Student: Which surface of the Komagataella methylated-DNA--protein-cysteine methyltransferase does this nanobody cover?

Target: MLNYTVFTSKFGTALAVYEDDTIVYISLGSDNLKLIQEMKSDFNAIDEPINANVDQKTVEGLKHYLDNQDAPQPKYSYHLFGTKFQRDVWDRLIQSKRGETFTYSGLAEKLGLSASSSRAVANAVGANRISILIPCHRVLRKDGDLGGYRWGPTIKKKLLVEEAQSLNAV

Starting nanobody: EVQLVESGGGLVQAGESLRLSCAASGSISRALMVGWYRQPPGKQREGVAAIYLNDSTKYAESVKGRFAISKANAKNTVYLQMNSLRPEDTAVYYCKVMRFTTDYWGQGTQVTVSS

Predicted structure:
């Protein structure tokens, strides 16, 4: 049975969809009702109800991680809805660390692909449904352009700055 | 690859000011972080001041109110204005630029503050 929880974080309102400790979806925004509506739209093809869960126990680790720059990454399982290629890209991003960044071509090379696969990698990165814990915000265009981010450039910039601050304590 | 060259160090008396410059051989406008670190004699290198991609700044507690970091993107240069210098500010000062997949360090400039 899938459940969802909506909670506040320093990056905005978050919505997580999960079953037990298995995460299937995390979105960010500023409007609770819009996030719920987007979730229902994104899961419309899934013939399974998603029940609201007021108990925040499952997402406590995620909330702590979002709100505390030095918090350890929570240990969740992931159910990754996507092609094998998409899942390979997302699995590599999950292995990255705070403050690590990639170009799209650099990520292709780390996957054992030619740099010419950078467009296919970019499409897979953009198809990510699990914000922050699958850290697609860490993938940038060449020459320092942030590129796109599914949850908006303001959140992407904030995530990158927070991770840079964590590595470069002043 | 980006090269960083610091300048503006020297010997000064306590209470005086210095301005350090860090010239970068490449663009710093999209750096995730540009900043200054220092290594006092016999101590580990420590952070002094930083500017992040969102233009926010951070300062070590020991220099707040006395030091100001700035940058000129058009000149690919980072500055550190150091006012009200104290003998404990004596150190080799290093420029750091954190770009996408690579951090760059300068070779350092000596600042010596005598009483």
């Amino acid at each position: 049975m899938l459940n969802y929880t909506v909670f506040t974080s320093k990056f905005g309102t978050a919505l997580a969809v999960y079953e037990d400790d298995t995460i299937v979806y995390i979105s960010l925004g500023s409007d609770n009702l819009k996030l719920i509506q987007e979730m229902k739209s994104d899961f419309n093809a899934i013939d399974e109800p998603i029940n609201a869960n007021v108990d925040q126990k499952t997402v406590e680790g995620l909330k702590h991680y979002l709100d505390n720059q030095d918090a350890p990454q929570p240990k969740y399982s992931y159910h990754l809805f996507g092609t094998k290629f998409q899942r390979d890209v997302w699995d590599r991003l999950i292995q990255s660390k705070r403050g690590e960044t990639f170009t799209y071509s650099g990520l292709a090379e780390k996957l054992g692909l030619s740099a010419s696969s950078s467009r296919a990698v970019a499409n897979a990165v953009g198809a990510n449904r699990i914000s922050i814990l699958i850290p697609c915000h860490r993938v940038l265009r060449k020459d320092g352009d942030l590129g796109g981010y599914r949850w908006g450039p303001t959140i992407k910039k904030k995530l990158l700055v927070e991770e840079a601050q964590s590595l470069n304590a002043v | 690859e980006v090269q960083l060259v610091e300048s503006g160090g020297g010997l000064v008396q306590a209470g005086e000011s210095l301005r350090l410059s860090c010239a970068a051989s490449g663009s710093i406008s999209r750096a995730l972080m540009v900043g200054w670190y220092r290594q006092p004699p016999g101590k580990q290198r420590e952070g002094v001041a930083a500017i992040y991609l969102n233009d926010s700044t951070k300062y070590a507690e020991s220099v707040k109110g006395r030091f100001a970091i700035s940058k000129a993107n058009a000149k690919n240069t980072v500055y550190l204005q150091m006012n009200s210098l104290r003998p404990e500010d004596t150190a080799v000062y290093y420029c750091k630029v954190m770009r996408f997949t690579t951090d760059y360090w300068g070779q350092g400039t000596q600042v010596t503050v005598s009483s």

Tutor: It covers a helical face around target Val161 and Ala164, plus loops around target Thr101 and Gly144. All structures here are computed, and changes in binding reflect a model's assessment of each interface, not measurements.

Student: What does L53W/K96M do?

Tutor: Predicted affinity is lower than for the starting design, our current lead. Binder Leu53 in CDR2 rests on target Leu146, and binder Lys96 in CDR3 hydrogen-bonds to target Asn168. Methionine cannot replace that bond, but the variant has no reliable pose, and either edit could be responsible.

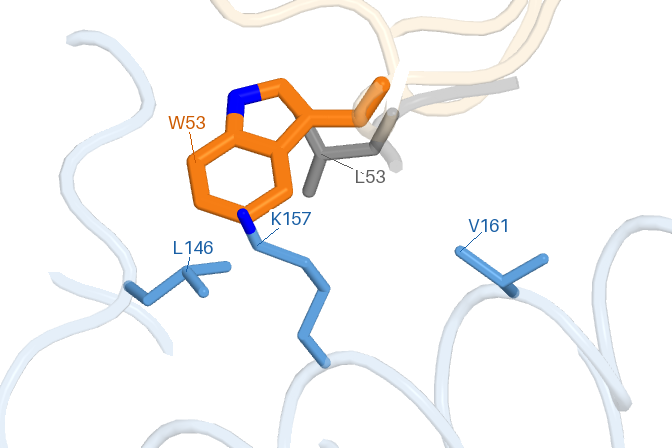
L53W laid onto the earlier pose, with the old side chain gray, the new one orange, and target Leu146, Lys157 and Val161 blue. Here and below, any dashes link polar atoms that lie close in one sampled model; the text follows the consensus of the predictions, so the two can differ.

Student: And N54Y?

Tutor: It lowers predicted affinity. Binder Asn54 in CDR2 lies against target Val161. A ring may be too bulky there, though its placement is uncertain.

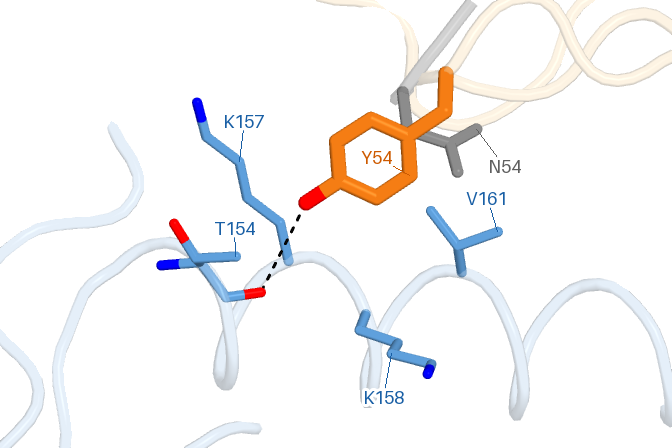
N54Y beside target Lys157, Lys158 and Val161.

Student: What about Y52D?

Tutor: Predicted affinity drops. Binder Tyr52 in CDR2 spans target Val161, Ala164 and Gln165 and hydrogen-bonds to the Asn168 backbone. The new pose is unresolved, but a short, charged aspartate probably cannot cover that patch.

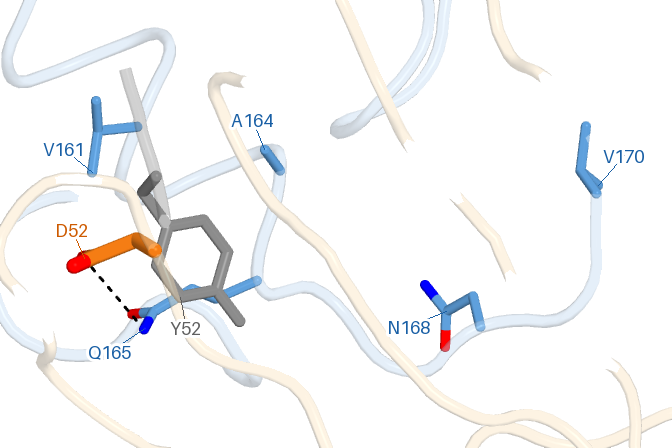
Y52D with target Val161, Ala164, Gln165 and Asn168.

Student: How does L32M/N54G/K58Y fare?

Tutor: It has lower predicted affinity. In the current lead, CDR1's Leu32 grazes target Thr101, Leu160 and Ala164, while CDR2's Asn54 and Lys58 meet target Val161 and Gln165 respectively. No dependable pose emerges, and the edits' effects cannot be separated.

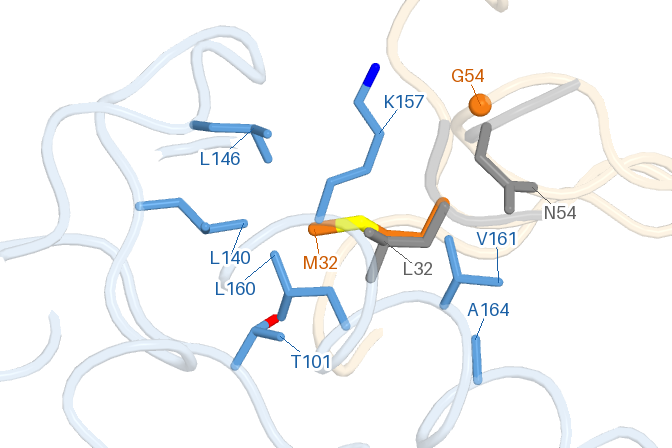
L32M/N54G laid onto the earlier pose, with target Thr101, Leu160, Val161 and Ala164.

Student: What happens with N54V?

Tutor: Predicted affinity is lower. Valine might seem a natural partner for target Val161, which the asparagine touches, but the model cannot place this variant confidently, so contacts offer no explanation.

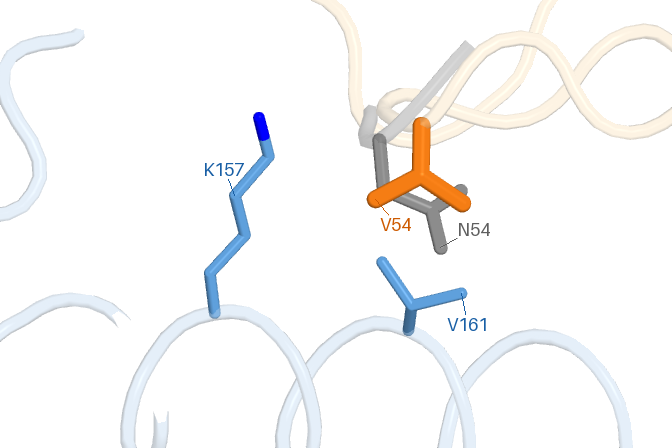
N54V near target Lys157 and Val161.

Student: And Y52S/N54S/K58S?

Tutor: This lowers predicted affinity too. All three original side chains lean on the target helix. Serines may be too short to reach it, though the resulting pose is uncertain.

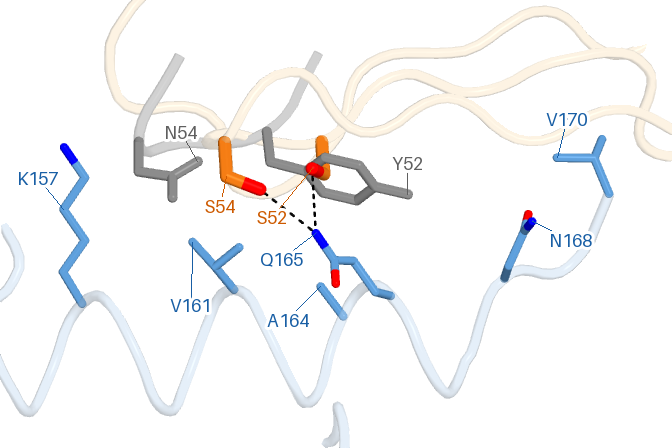
Y52S/N54S with target Lys157, Val161, Ala164 and Gln165.

Student: What about L53W alone?

Tutor: Predicted affinity falls, even with binder Lys96 retained. Tryptophan has no settled placement and may not fit where leucine meets target Leu146.

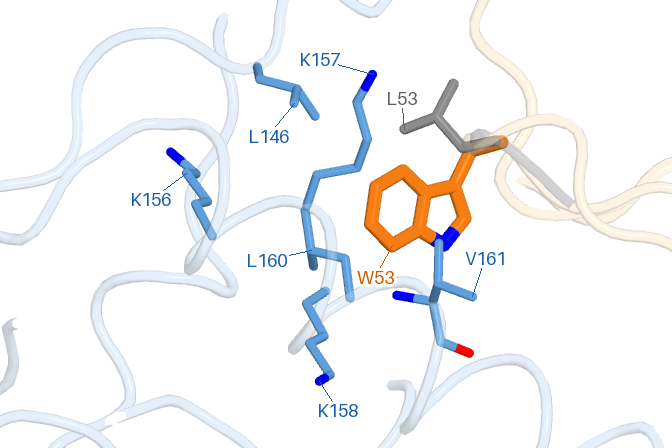
L53W laid onto the earlier pose, near target Leu146, Lys157 and Leu160.

Student: What does L32R do?

Tutor: It gives lower predicted affinity. Leucine's light contacts include the nonpolar target Leu160 and Ala164, plausibly poor company for a long, charged arginine, whose own contacts are unresolved.

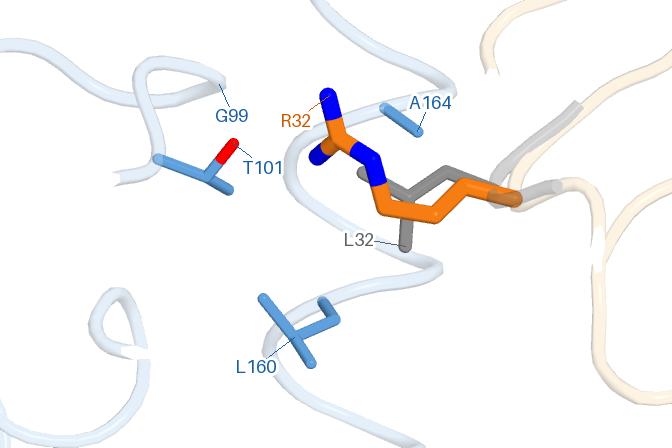
L32R among target Gly99, Thr101, Leu160 and Ala164.

Student: And T101S in the binder?

Tutor: Predicted affinity is higher, making this the current lead. The CDR3 threonine rested against target Phe102; serine instead hydrogen-bonds with target Thr101, involving both residues' backbones. Dropping a methyl group may let the loop settle differently, although binder Met98 loses contact with target Ala164.

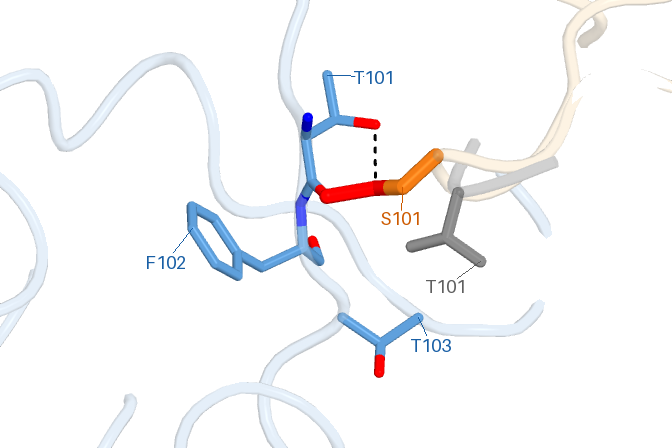
Binder T101S beside target Thr101, Phe102 and Thr103.

Student: With that carried forward, what about L32Y/Y59F/F100Y?

Tutor: Predicted affinity is far lower. In the current lead, binder Leu32 meets target Leu160, CDR2's Tyr59 brushes target Val170, and CDR3's Phe100 sits against target Thr103, Lys142 and Gly144. Either new tyrosine could crowd the interface, but there is no trustworthy pose to show it.

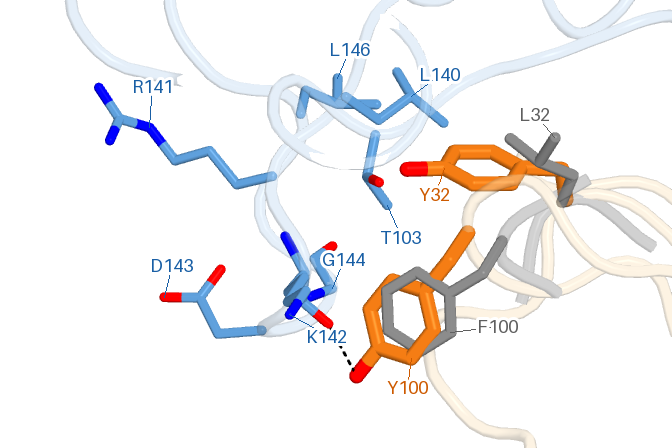
L32Y/F100Y with target Thr103, Leu140, Lys142 and Gly144.

Student: And L53G?

Tutor: Predicted affinity falls sharply. Binder Leu53 now lies against target Lys157. Glycine removes that side chain and may loosen the loop; the variant's pose is uncertain.

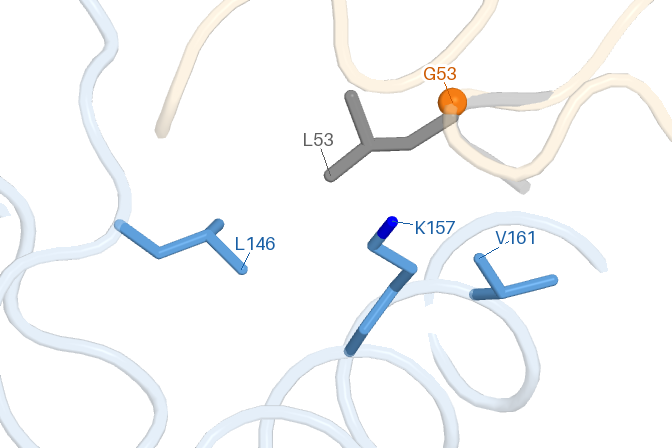
L53G laid onto the earlier pose, beside target Leu146, Lys157 and Val161.

Student: How does R30H/V34A/N54D compare?

Tutor: Its predicted affinity is far higher, and it becomes the current lead. In CDR1, His30 keeps arginine's packing against target Gly144 and Asp145 but gives up the salt bridge to Asp145. Binder position 34 has no steady target contact before or after. Binder Asp54, like asparagine, touches target Lys157 and Val161, and its negative charge may complement the lysine. Binder Ser101 also gains a hydrogen bond to the target Gly99 backbone. No single edit can take the credit.

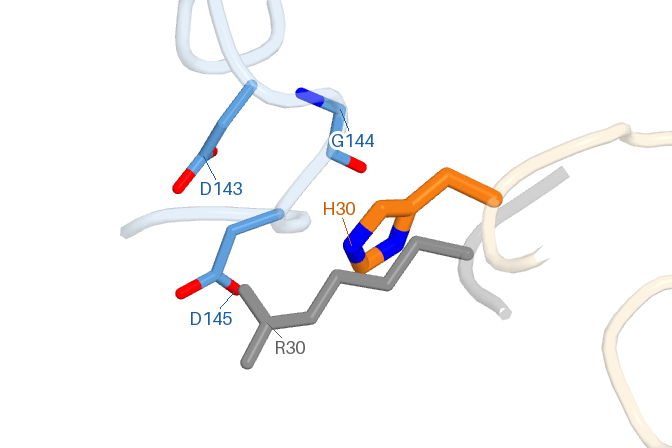
R30H beside target Asp143, Gly144 and Asp145.

Student: What does L53F/D54P/S101G do?

Tutor: It makes predicted affinity much lower. Binder Leu53 and Asp54 both contact target Lys157, while binder Ser101 bonds with target Gly99 and Thr101. Glycine lacks serine's hydroxyl, and phenylalanine or proline could distort CDR2, but without a credible pose these remain guesses.

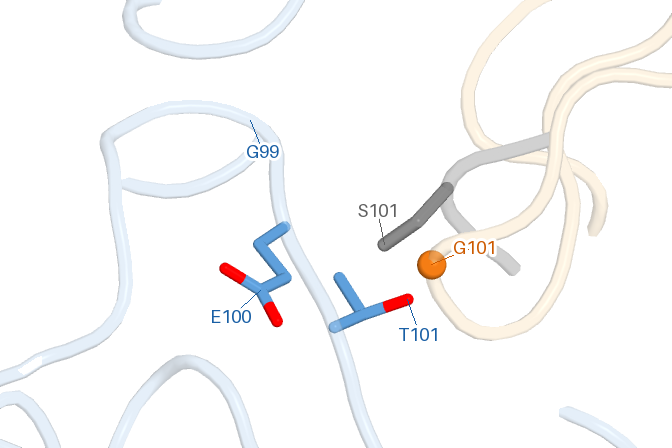
Binder S101G with target Gly99, Glu100 and Thr101.

Student: And L32V?

Tutor: Predicted affinity is lower. Valine keeps leucine's contact with target Leu160 and adds Ala164, yet binder Ser101 loses its bond to target Gly99. A local gain may therefore carry a cost in another loop.

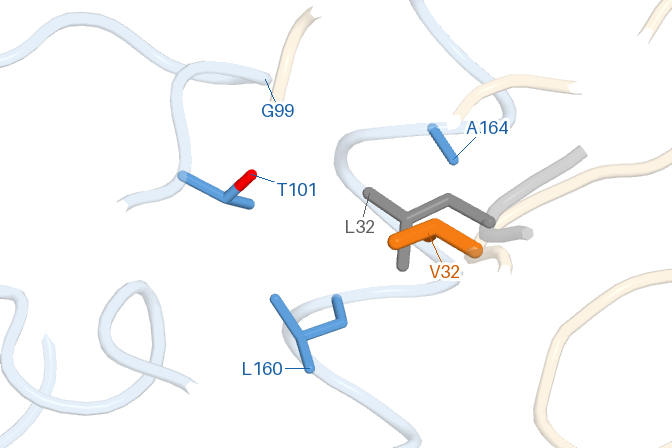
L32V among target Gly99, Thr101, Leu160 and Ala164.

Student: What about H30N/F100L?

Tutor: Predicted affinity rises, and both edits join the current lead. Binder Asn30 stays against target Gly144, trading histidine's Asp145 contact for a hydrogen bond to the target Asp143 backbone. Binder Leu100 touches target Thr103, Leu140 and Gly144, as phenylalanine did. Binder Arg99 also gains a bond to that Asp143 backbone, and binder Met98 reaches target Leu167. Together, the smaller side chains may allow a closer fit.

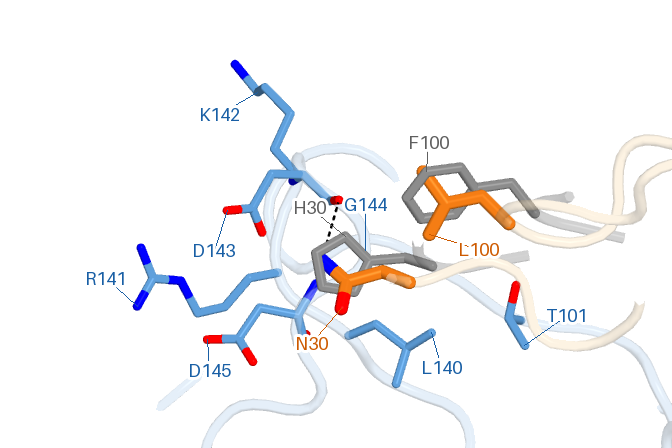
H30N/F100L with target Leu140, Asp143, Gly144 and Asp145.

Student: And S101I?

Tutor: Predicted affinity is far lower. Isoleucine lies against target Thr101, Phe102 and Thr103 but forfeits serine's hydrogen bonds. Binder Asn30 switches its bond from target Asp143 to Gly144, and binder Met98 and Arg99 lose their new contacts. Nonpolar packing seems a poor substitute for this network.

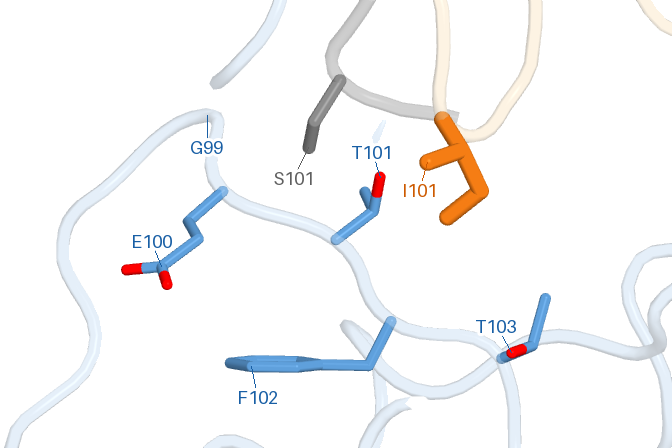
Binder S101I beside target Thr101, Phe102 and Thr103.

Student: How does N30R/L53F/Y59R fare?

Tutor: Predicted affinity drops steeply. Binder Arg30 replaces asparagine's bond to the target backbone with salt bridges to target Asp143 and Asp145. Binder Phe53 retains leucine's contacts with target Leu146 and Lys157, and binder Arg59, like tyrosine, only skims target Val170. These contacts do not explain the loss.

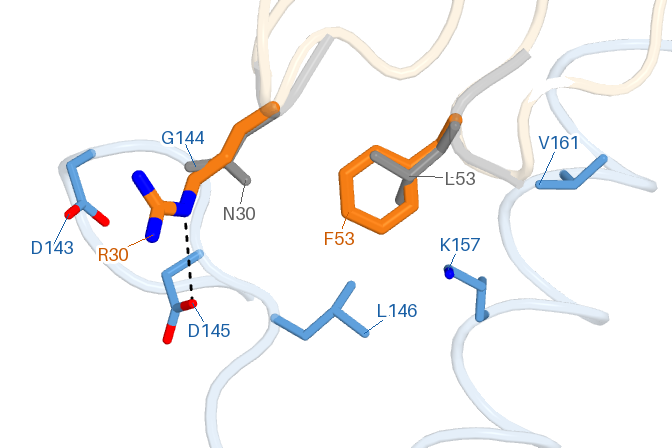
N30R/L53F with target Asp143, Asp145, Leu146 and Lys157.

Student: Which design is best overall?

Tutor: The one carrying R30N/V34A/N54D/F100L/T101S, with far higher predicted affinity than the start and a confidently modelled interface.

Its sequence: EVQLVESGGGLVQAGESLRLSCAASGSISNALMAGWYRQPPGKQREGVAAIYLDDSTKYAESVKGRFAISKANAKNTVYLQMNSLRPEDTAVYYCKVMRLSTDYWGQGTQVTVSS

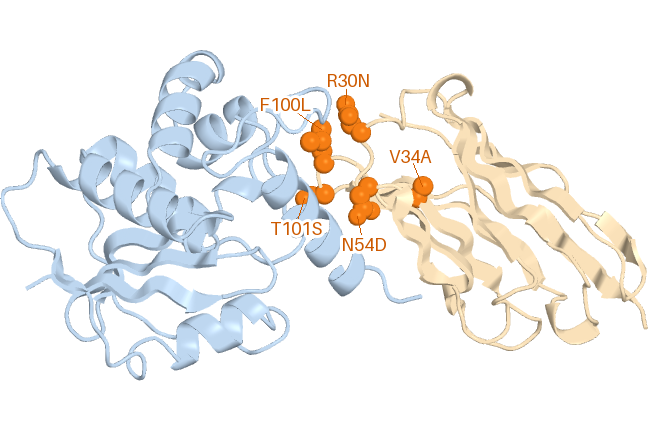
The whole final complex, with the target pale blue, the binder pale orange and side chains that differ from the start as orange spheres.

Student: So what does this target want from a binder?

Tutor: Against the target loops, the predictions favor compact hydrogen-bonding side chains: binder Ser101 at target Thr101 and binder Asn30 at the target Asp143 backbone, alongside nonpolar binder Leu100 at target Leu140. Only the serine's benefit is isolated.

Along the helix, they favor binder Tyr52's aromatic ring, leucines at binder positions 32 and 53, and, as part of a combined edit, binder Asp54 near target Lys157. Binder Met33, Lys58, Lys96 and Met98 add contacts around the helix's end, though none is tested alone.

They argue against tryptophan or glycine at binder position 53, aspartate at 52, tyrosine or valine at 54, arginine or valine at 32, and branched side chains at 101. Extra packing or salt bridges do not by themselves ensure higher predicted affinity.